Researcher: How does a small helical binder cover a patch of greasy side chains while also satisfying the acidic residues and exposed backbone around it? That is the problem posed by this site on PTS sorbitol transporter subunit IIA from Actinomycetes.

The target sequence is: MTTELYTSTVTGIGADAPGMFEAGVIILFGEPVPPALADVSVVHAHTGELARDIEPGDVIAIGPAEYRVEQIGEQASGNMRELGHLVLYVDAGEQKLLPGAVHVTGPAPAPQTGARITVRAGG

The starting 90-residue minibinder is: MKEGMTDKEMFEYLYNIFSKYFSKSDARRFAKIVVRLLKYAFGVEKVSDADYEGAKKIVDYLIEEAKKSKAEQLRAIAEVINLIALLPYQ

The two are predicted to dock like this:
């Protein structure tokens, strides 16, 4: 059993977000999302607060898809707490790690409205 | 890119450049996204009110990534969003 650090639910998928999924990018943004960013975001409404900062080895689940955290930027956990904002780069390889980003390994992105988002302590 | 471009002028400038590398529908989509990002990044209602040098840096970066691939362009858009998400709230 792993400890859940964060819980949320996808409430909307911006019209341009699937294009981002094709490039391995998931942009999470909590309600209320800035209108300028809504079209590219996976919008969600959290049901619990982030219990601690996200760390390498933790797992971000979006519905059935599980994303293991490989690297995380120094501002990412704060942005997640403050705005519900986190940018997941799936299988990013040698891409430079940005302060608000998380580099993960996992399946090709296909998040759906109604999907549960969790962050769990890894092992 | 000229200083003082309107939203429409910026859209057309970006569309013309992006259509060299992408389909017309993708070029239109990316041009729309970039105009919105500039206004958000600088907290303005009109692109003409944005800080020219800062806006130029963002635009030039996104044009250079467009030359590489659609995937790199999408990642570059995500990078800009990652860096600017909190700016209007500061």
């Amino acid at each position: 059993m792993t400890t859940e650090l964060y819980t949320s639910t996808v409430t909307g998928i911006g019209a341009d977000a699937p294009g981002m999924f094709e490039a391995g990018v998931i942009i999470l943004f909590g309600e209320p999302v800035p209108p300028a960013l809504a079209d590219v975001s996976v919008v969600h409404a959290h049901t619990g607060e982030l219990a601690r900062d996200i760390e390498p080895g933790d797992v971000i689940a979006i519905g059935p898809a599980e994303y293991r955290v490989e690297q995380i930027g120094e501002q990412a956990s704060g942005n997640m707490r403050e705005l519900g904002h986190l940018v997941l780069y799936v299988d990013a390889g040698e891409q430079k790690l940005l302060p608000g980003a998380v580099h993960v390994t996992g399946p090709a992105p296909a998040p759906q409205t109604g999907a549960r988002i969790t962050v769990r302590a890894g092992g | 890119m000229k200083e003082g471009m309107t939203d429409k002028e910026m859209f057309e400038y970006l569309y013309n450049i992006f259509s060299k590398y992408f389909s017309k529908s993708d070029a239109r989509r990316f041009a729309k996204i970039v105009v919105r990002l500039l206004k958000y990044a600088f907290g303005v209602e009109k692109v003409s009110d944005a800080d020219y040098e800062g806006a130029k840096k963002i635009v030039d970066y996104l044009i250079e990534e467009a030359k590489k691939s659609k995937a790199e362009q999408l990642r570059a858009i995500a990078e800009v969003i990652n860096l600017i998400a909190l700016l209007p709230y500061q």

Modeller: All structures and binding effects here are computed, and only experiments could confirm them. The binder's helix 4 lies across the hydrophobic patch, while helix 2 meets the target's D16 and the stretch from P34 to V40. Each variant is built on the running best and compared with it.

Researcher: What happens with I77V and N82R, both in the binder's helix 4?

Modeller: The pair is predicted to bind worse, so the start remains the running best. Originally, I77 rests against target M20, while N82 fits among target V87, L98 and G100 and hydrogen bonds to the G100 backbone. The variant cannot be placed reliably. Arginine may be too long there, but either substitution could be responsible.

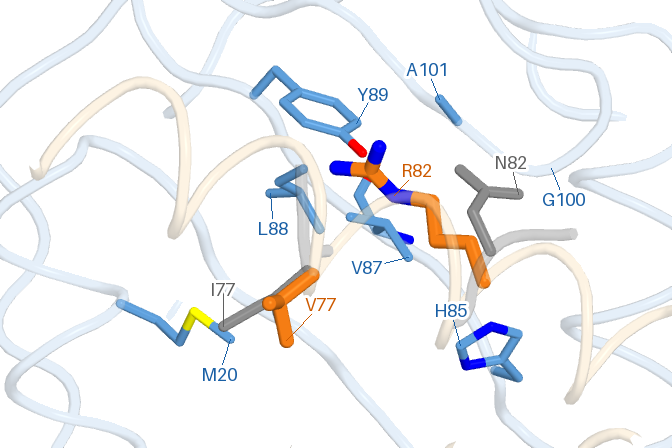
I77V and N82R laid onto the earlier pose near target M20, V87 and G100, with old side chains gray, new ones orange and target residues blue. Throughout, dashed lines are the polar contacts of just the one model drawn; the text goes by what most predictions agree on, which may be fewer bonds.

Researcher: And I81V, in the same helix?

Modeller: A large predicted gain makes this the running best. Isoleucine contacts target L37, whereas valine, one carbon smaller, meets I27 on a target strand. Binder A78 also loses its packing against target Y89. The smaller side chain may seat the helix better in this design, though the contacts alone do not explain so large an effect.

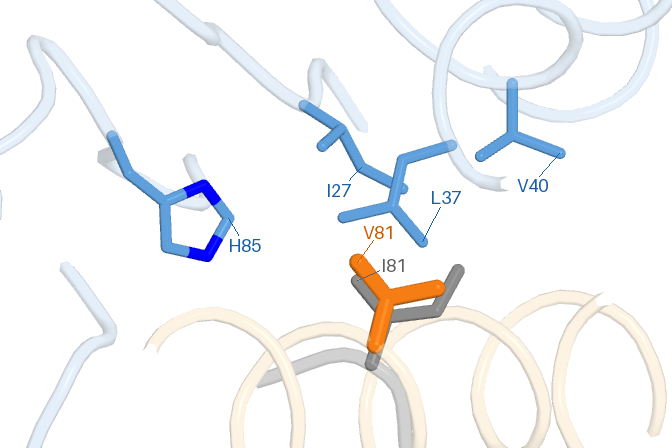
I81V beside target I27, L37, V40 and H85.

Researcher: What about I77M with V81F?

Modeller: That is predicted to be severely damaging. The outgoing residues touch target M20 and I27 respectively, and no dependable bound arrangement emerges for their replacements. An aromatic ring might crowd the space over I27, although methionine could contribute too.

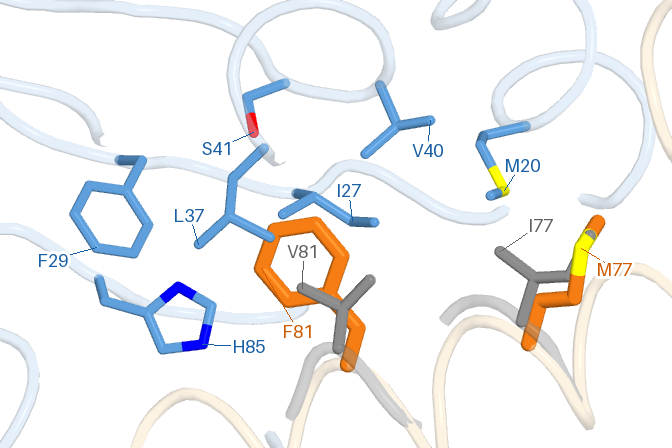
I77M and V81F with target M20, I27, F29 and L37.

Researcher: How does R29Y fare in helix 2?

Modeller: It is predicted to bind far worse. In the running best, R29 forms a salt bridge with target D16. Tyrosine still touches D16 and hydrogen bonds to its backbone, but carries no charge. Binder K32 takes up a salt bridge to D16, apparently without compensating, which suggests that the placement of the positive charge matters.

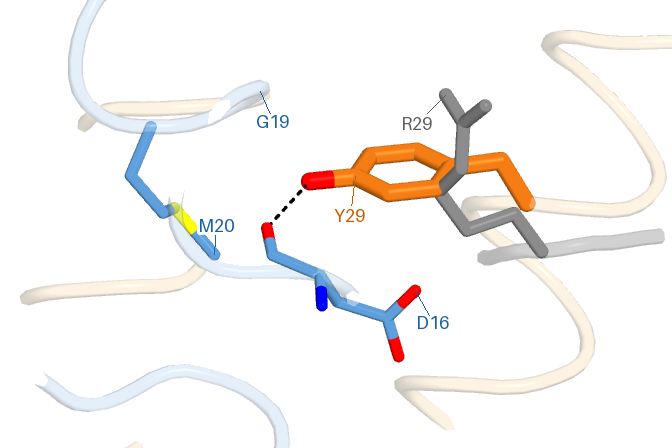
R29Y near target D16, G19 and M20.

Researcher: What does N82H do on its own?

Modeller: It brings a large predicted loss. Asparagine nestles against target V87 and L98 and bonds to the G100 backbone, while the histidine variant has no trustworthy pose. A plausible reading is that a rigid ring cannot match the compact amide's fit against this loop.

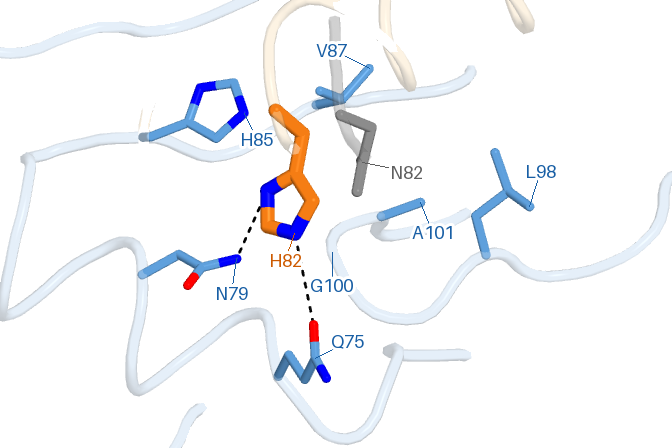
N82H among target H85, V87, L98 and G100.

Researcher: Suppose the binder takes L37E in helix 2 and A78I in helix 4.

Modeller: Predicted binding is much worse. Binder L37 only grazes target A36 and L37, and A78 lies lightly against a hydrophobic cluster including target M20, V25 and I27. The variant's placement is uncertain. A charge near nonpolar groups, a branched side chain in a tight space, or both could be the cause.

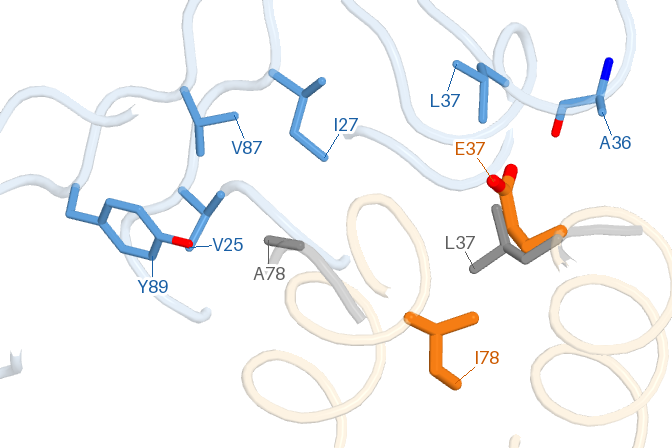
L37E and A78I laid onto the earlier pose, with target V25, I27, A36 and L37.

Researcher: And E79D, which shortens an acidic side chain in helix 4?

Modeller: This is predicted to be advantageous, and it joins V81 in the running best. Aspartate keeps glutamate's contact with target L98 and adds hydrogen bonds to target Y89, including one involving backbone. Neighbouring binder A78 now settles against target V25 and Y89. Since the charge is unchanged, the benefit probably comes from where the shorter side chain holds its carboxylate.

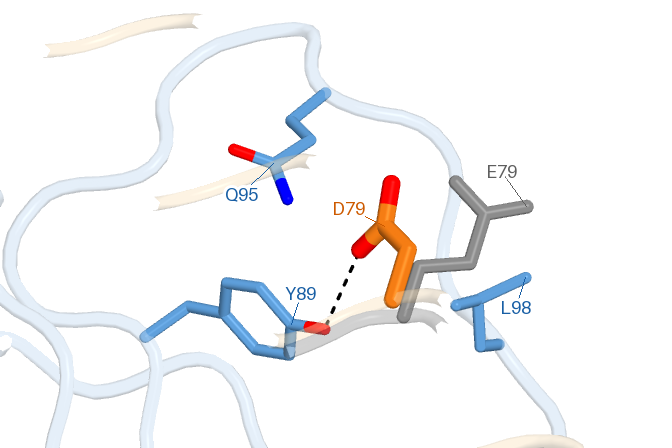
E79D beside target Y89, Q95 and L98.

Researcher: What about N82D together with L86P, further along that helix?

Modeller: Together they give a predicted gain, and both are carried forward. D82 retains asparagine's contacts and extends its backbone hydrogen bonding from target G100 to A101. A carboxylate of nearly the same shape should suit a loop's backbone NH groups. P86 only brushes target N79 and L83, which leucine lay against, while binder L83 gains contact with target P99. Neither substitution can be credited alone.

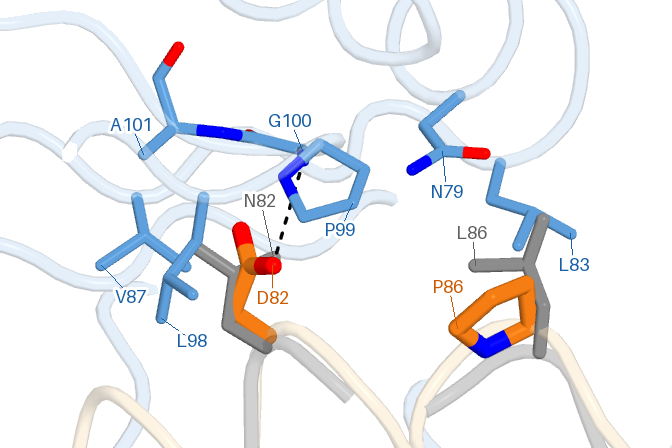
N82D and L86P with target N79, L83, P99, G100 and A101.

Researcher: How do L74K and I77L, earlier in helix 4, compare?

Modeller: They are predicted to be tolerated, with no clear change, so the running best stays. Lysine covers target G19, M20 and A23 as leucine does, presumably through its hydrocarbon stem. L77 meets target M20 more fully than isoleucine, while binder R29 loses its packing against target D16. These shifts may offset each other.

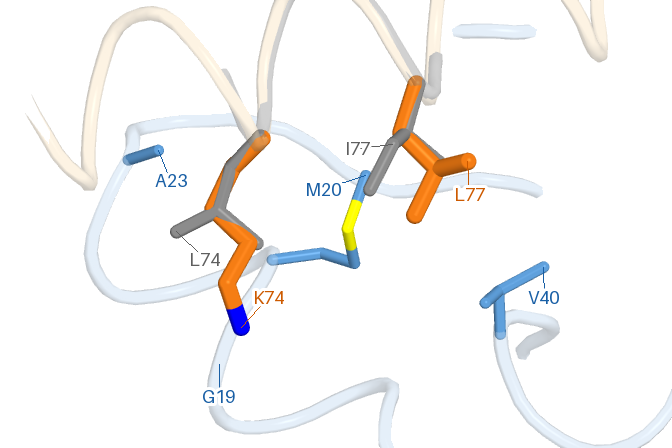
L74K and I77L near target G19, M20 and A23.

Researcher: What if the binder's own tyrosine near the end of helix 4 changes, as Y89W?

Modeller: The result is a predicted loss. In the running best this tyrosine leans on target L83, whereas tryptophan finds no consistent partner. The larger ring may not fit the same position, leaving its extra surface unused.

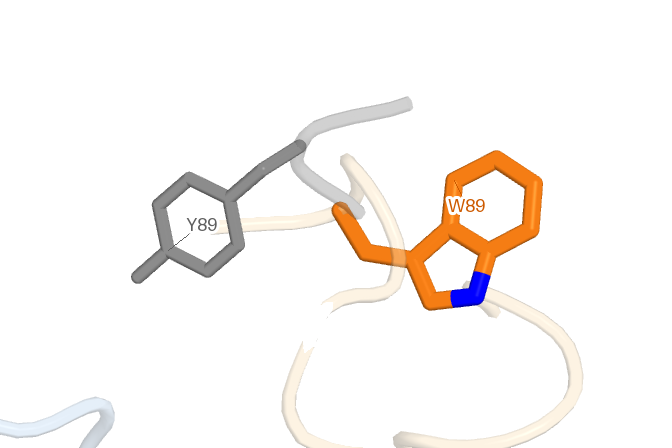
Y89W with the old binder laid onto the new pose and no target residue close enough to draw.

Researcher: And R75P with D82M?

Modeller: That variant is predicted to bind worse. Proline touches target A23 but lacks arginine's hydrogen bond to its backbone. Methionine keeps the contacts with target V87, L98 and G100, yet gives up the bonds to G100 and A101. Binder L74 also comes away from target G19, M20 and A23. Lost hydrogen bonds or a proline-distorted helix could each explain this.

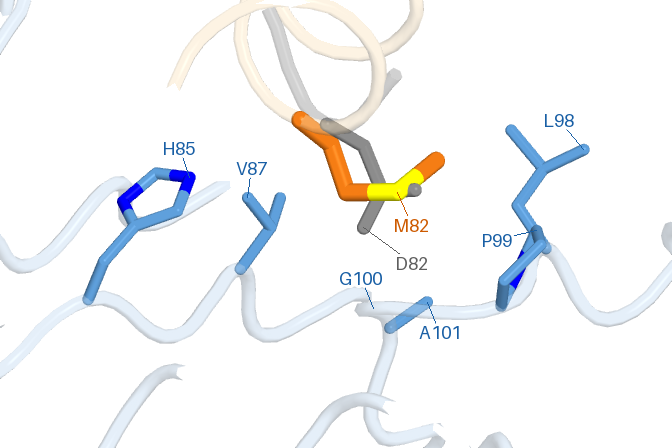
D82M among target V87, L98, G100 and A101.

Researcher: What comes of Y40I in helix 2 combined with R75W?

Modeller: The predicted loss is large. Y40 normally spreads over target P34, A36 and L37, and R75 bonds to the target backbone at A23. With no credible pose for the variant, its contacts are unknown. Altering both helices' footholds at once may be too disruptive.

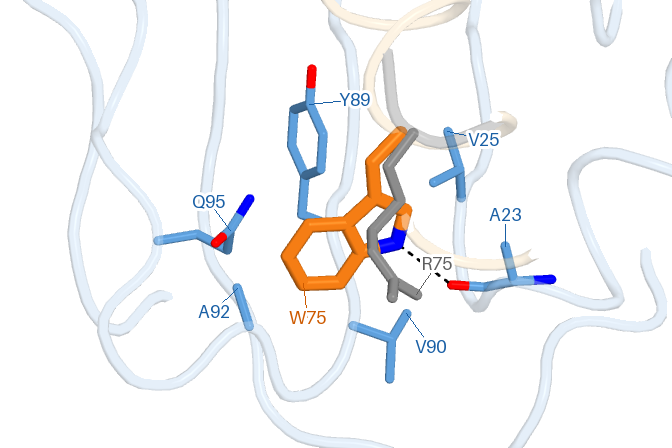
R75W near target A23, V25 and Y89.

Researcher: And Y40A alone?

Modeller: It is predicted to be highly damaging. Alanine keeps only a faint touch on target A36, giving up the ring's coverage of P34 and L37. Binder L83 and Y89 lose their target contacts too. New ones elsewhere, such as binder Q90 against target P34, apparently fail to compensate. This single substitution suggests that the broad tyrosine ring acts as an anchor.

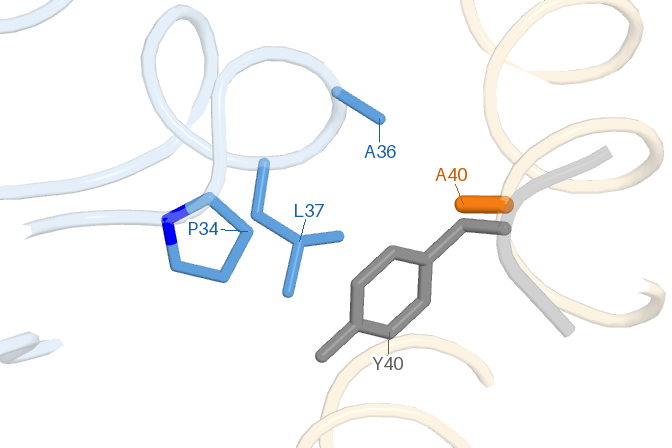
Y40A beside target P34, A36 and L37.

Researcher: What about the binder substitutions L37I and P86L?

Modeller: Binding is predicted to be worse. Position 37 loses its light contact with the target, while leucine at 86 regains its fit against target N79 and L83. More contact at 86 therefore does not ensure a better design. Proline may be preferable there, or the branched isoleucine may unsettle helix 2.

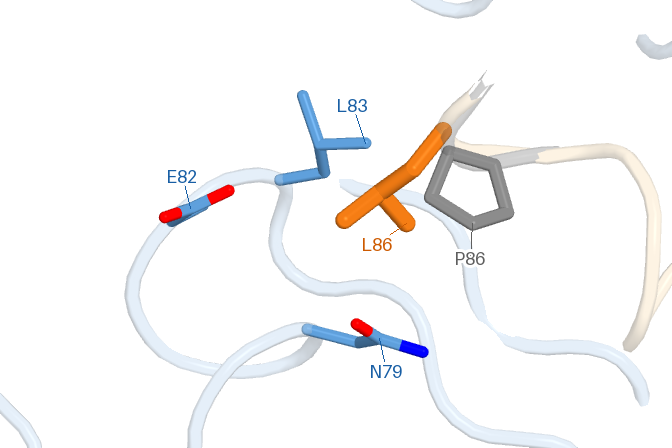
P86L near target N79, E82 and L83.

Researcher: How does L74F fare with V81I?

Modeller: Predicted binding is essentially unchanged, and the running best is kept. Phenylalanine holds target G19 and M20 but gives up A23, which binder A71 picks up. Isoleucine keeps valine's contact with target I27 and adds L37 and V40. Valine's earlier advantage may thus depend on its surroundings, or F74 may mask a cost.

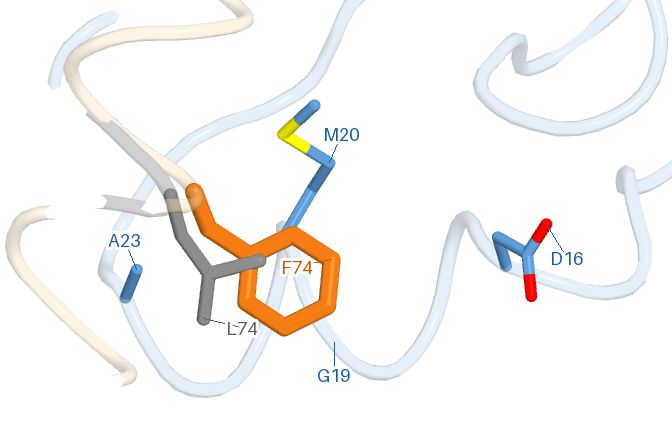
L74F with target D16, G19, M20 and A23.

Researcher: And Y61F in helix 3, together with A78K?

Modeller: This pair is predicted to bind far worse. Y61 has no lasting contact with the target, whereas A78 sits against target V25 and Y89. No reliable complex is predicted. Forcing a long, charged lysine into that hydrophobic spot seems the likelier cause, though the two effects are not separated.

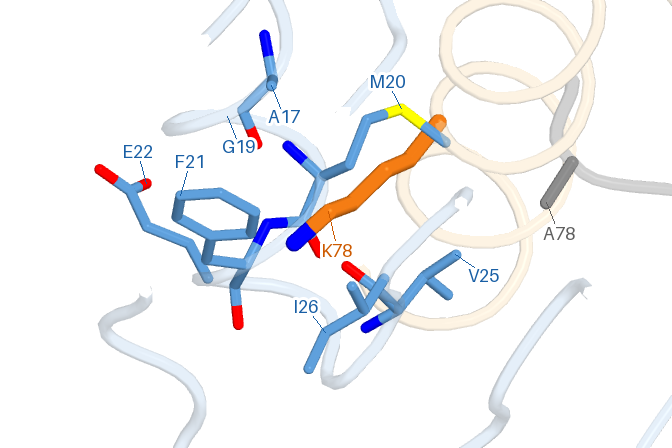
A78K laid onto the earlier pose, near target M20, F21 and V25.

Researcher: Which design is best overall?

Modeller: The one carrying I81V, E79D, N82D and L86P. It is predicted to bind far better than the start, with a confidently modelled interface.

Its sequence is: MKEGMTDKEMFEYLYNIFSKYFSKSDARRFAKIVVRLLKYAFGVEKVSDADYEGAKKIVDYLIEEAKKSKAEQLRAIADVVDLIAPLPYQ

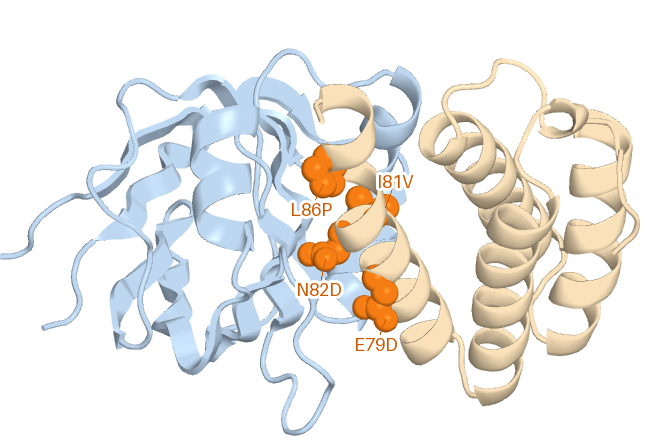
The whole final complex, with the target pale blue, the binder pale orange and side chains that differ from the start as orange spheres.

Researcher: So what does this target want from a binder?

Modeller: The predictions favor compact side chains along the middle of helix 4. Binder A78 and V81 fit the hydrophobic strands at target V25 and I27. Short acidic residues supply hydrogen bonds, from D79 to target Y89 and from D82 to the target backbone at G100 and A101, although D82's gain is seen only alongside P86.

Around that centre, they favor longer or broader binder residues: R29 and R36 opposite target D16 and D39, Y40 over target P34, A36 and L37, and Y89 against target L83. R75 adds a bond to the target backbone, but its contribution is never isolated. Binder positions 74 and 77 appear more forgiving in some pairings.

The predictions argue against removing the charge at 29, stripping the ring from 40 or enlarging the one at 89. Bulky residues at 82 also fare poorly, as do bulk or charge at 78 and an aromatic ring at 81, though those last two warnings rest on paired substitutions.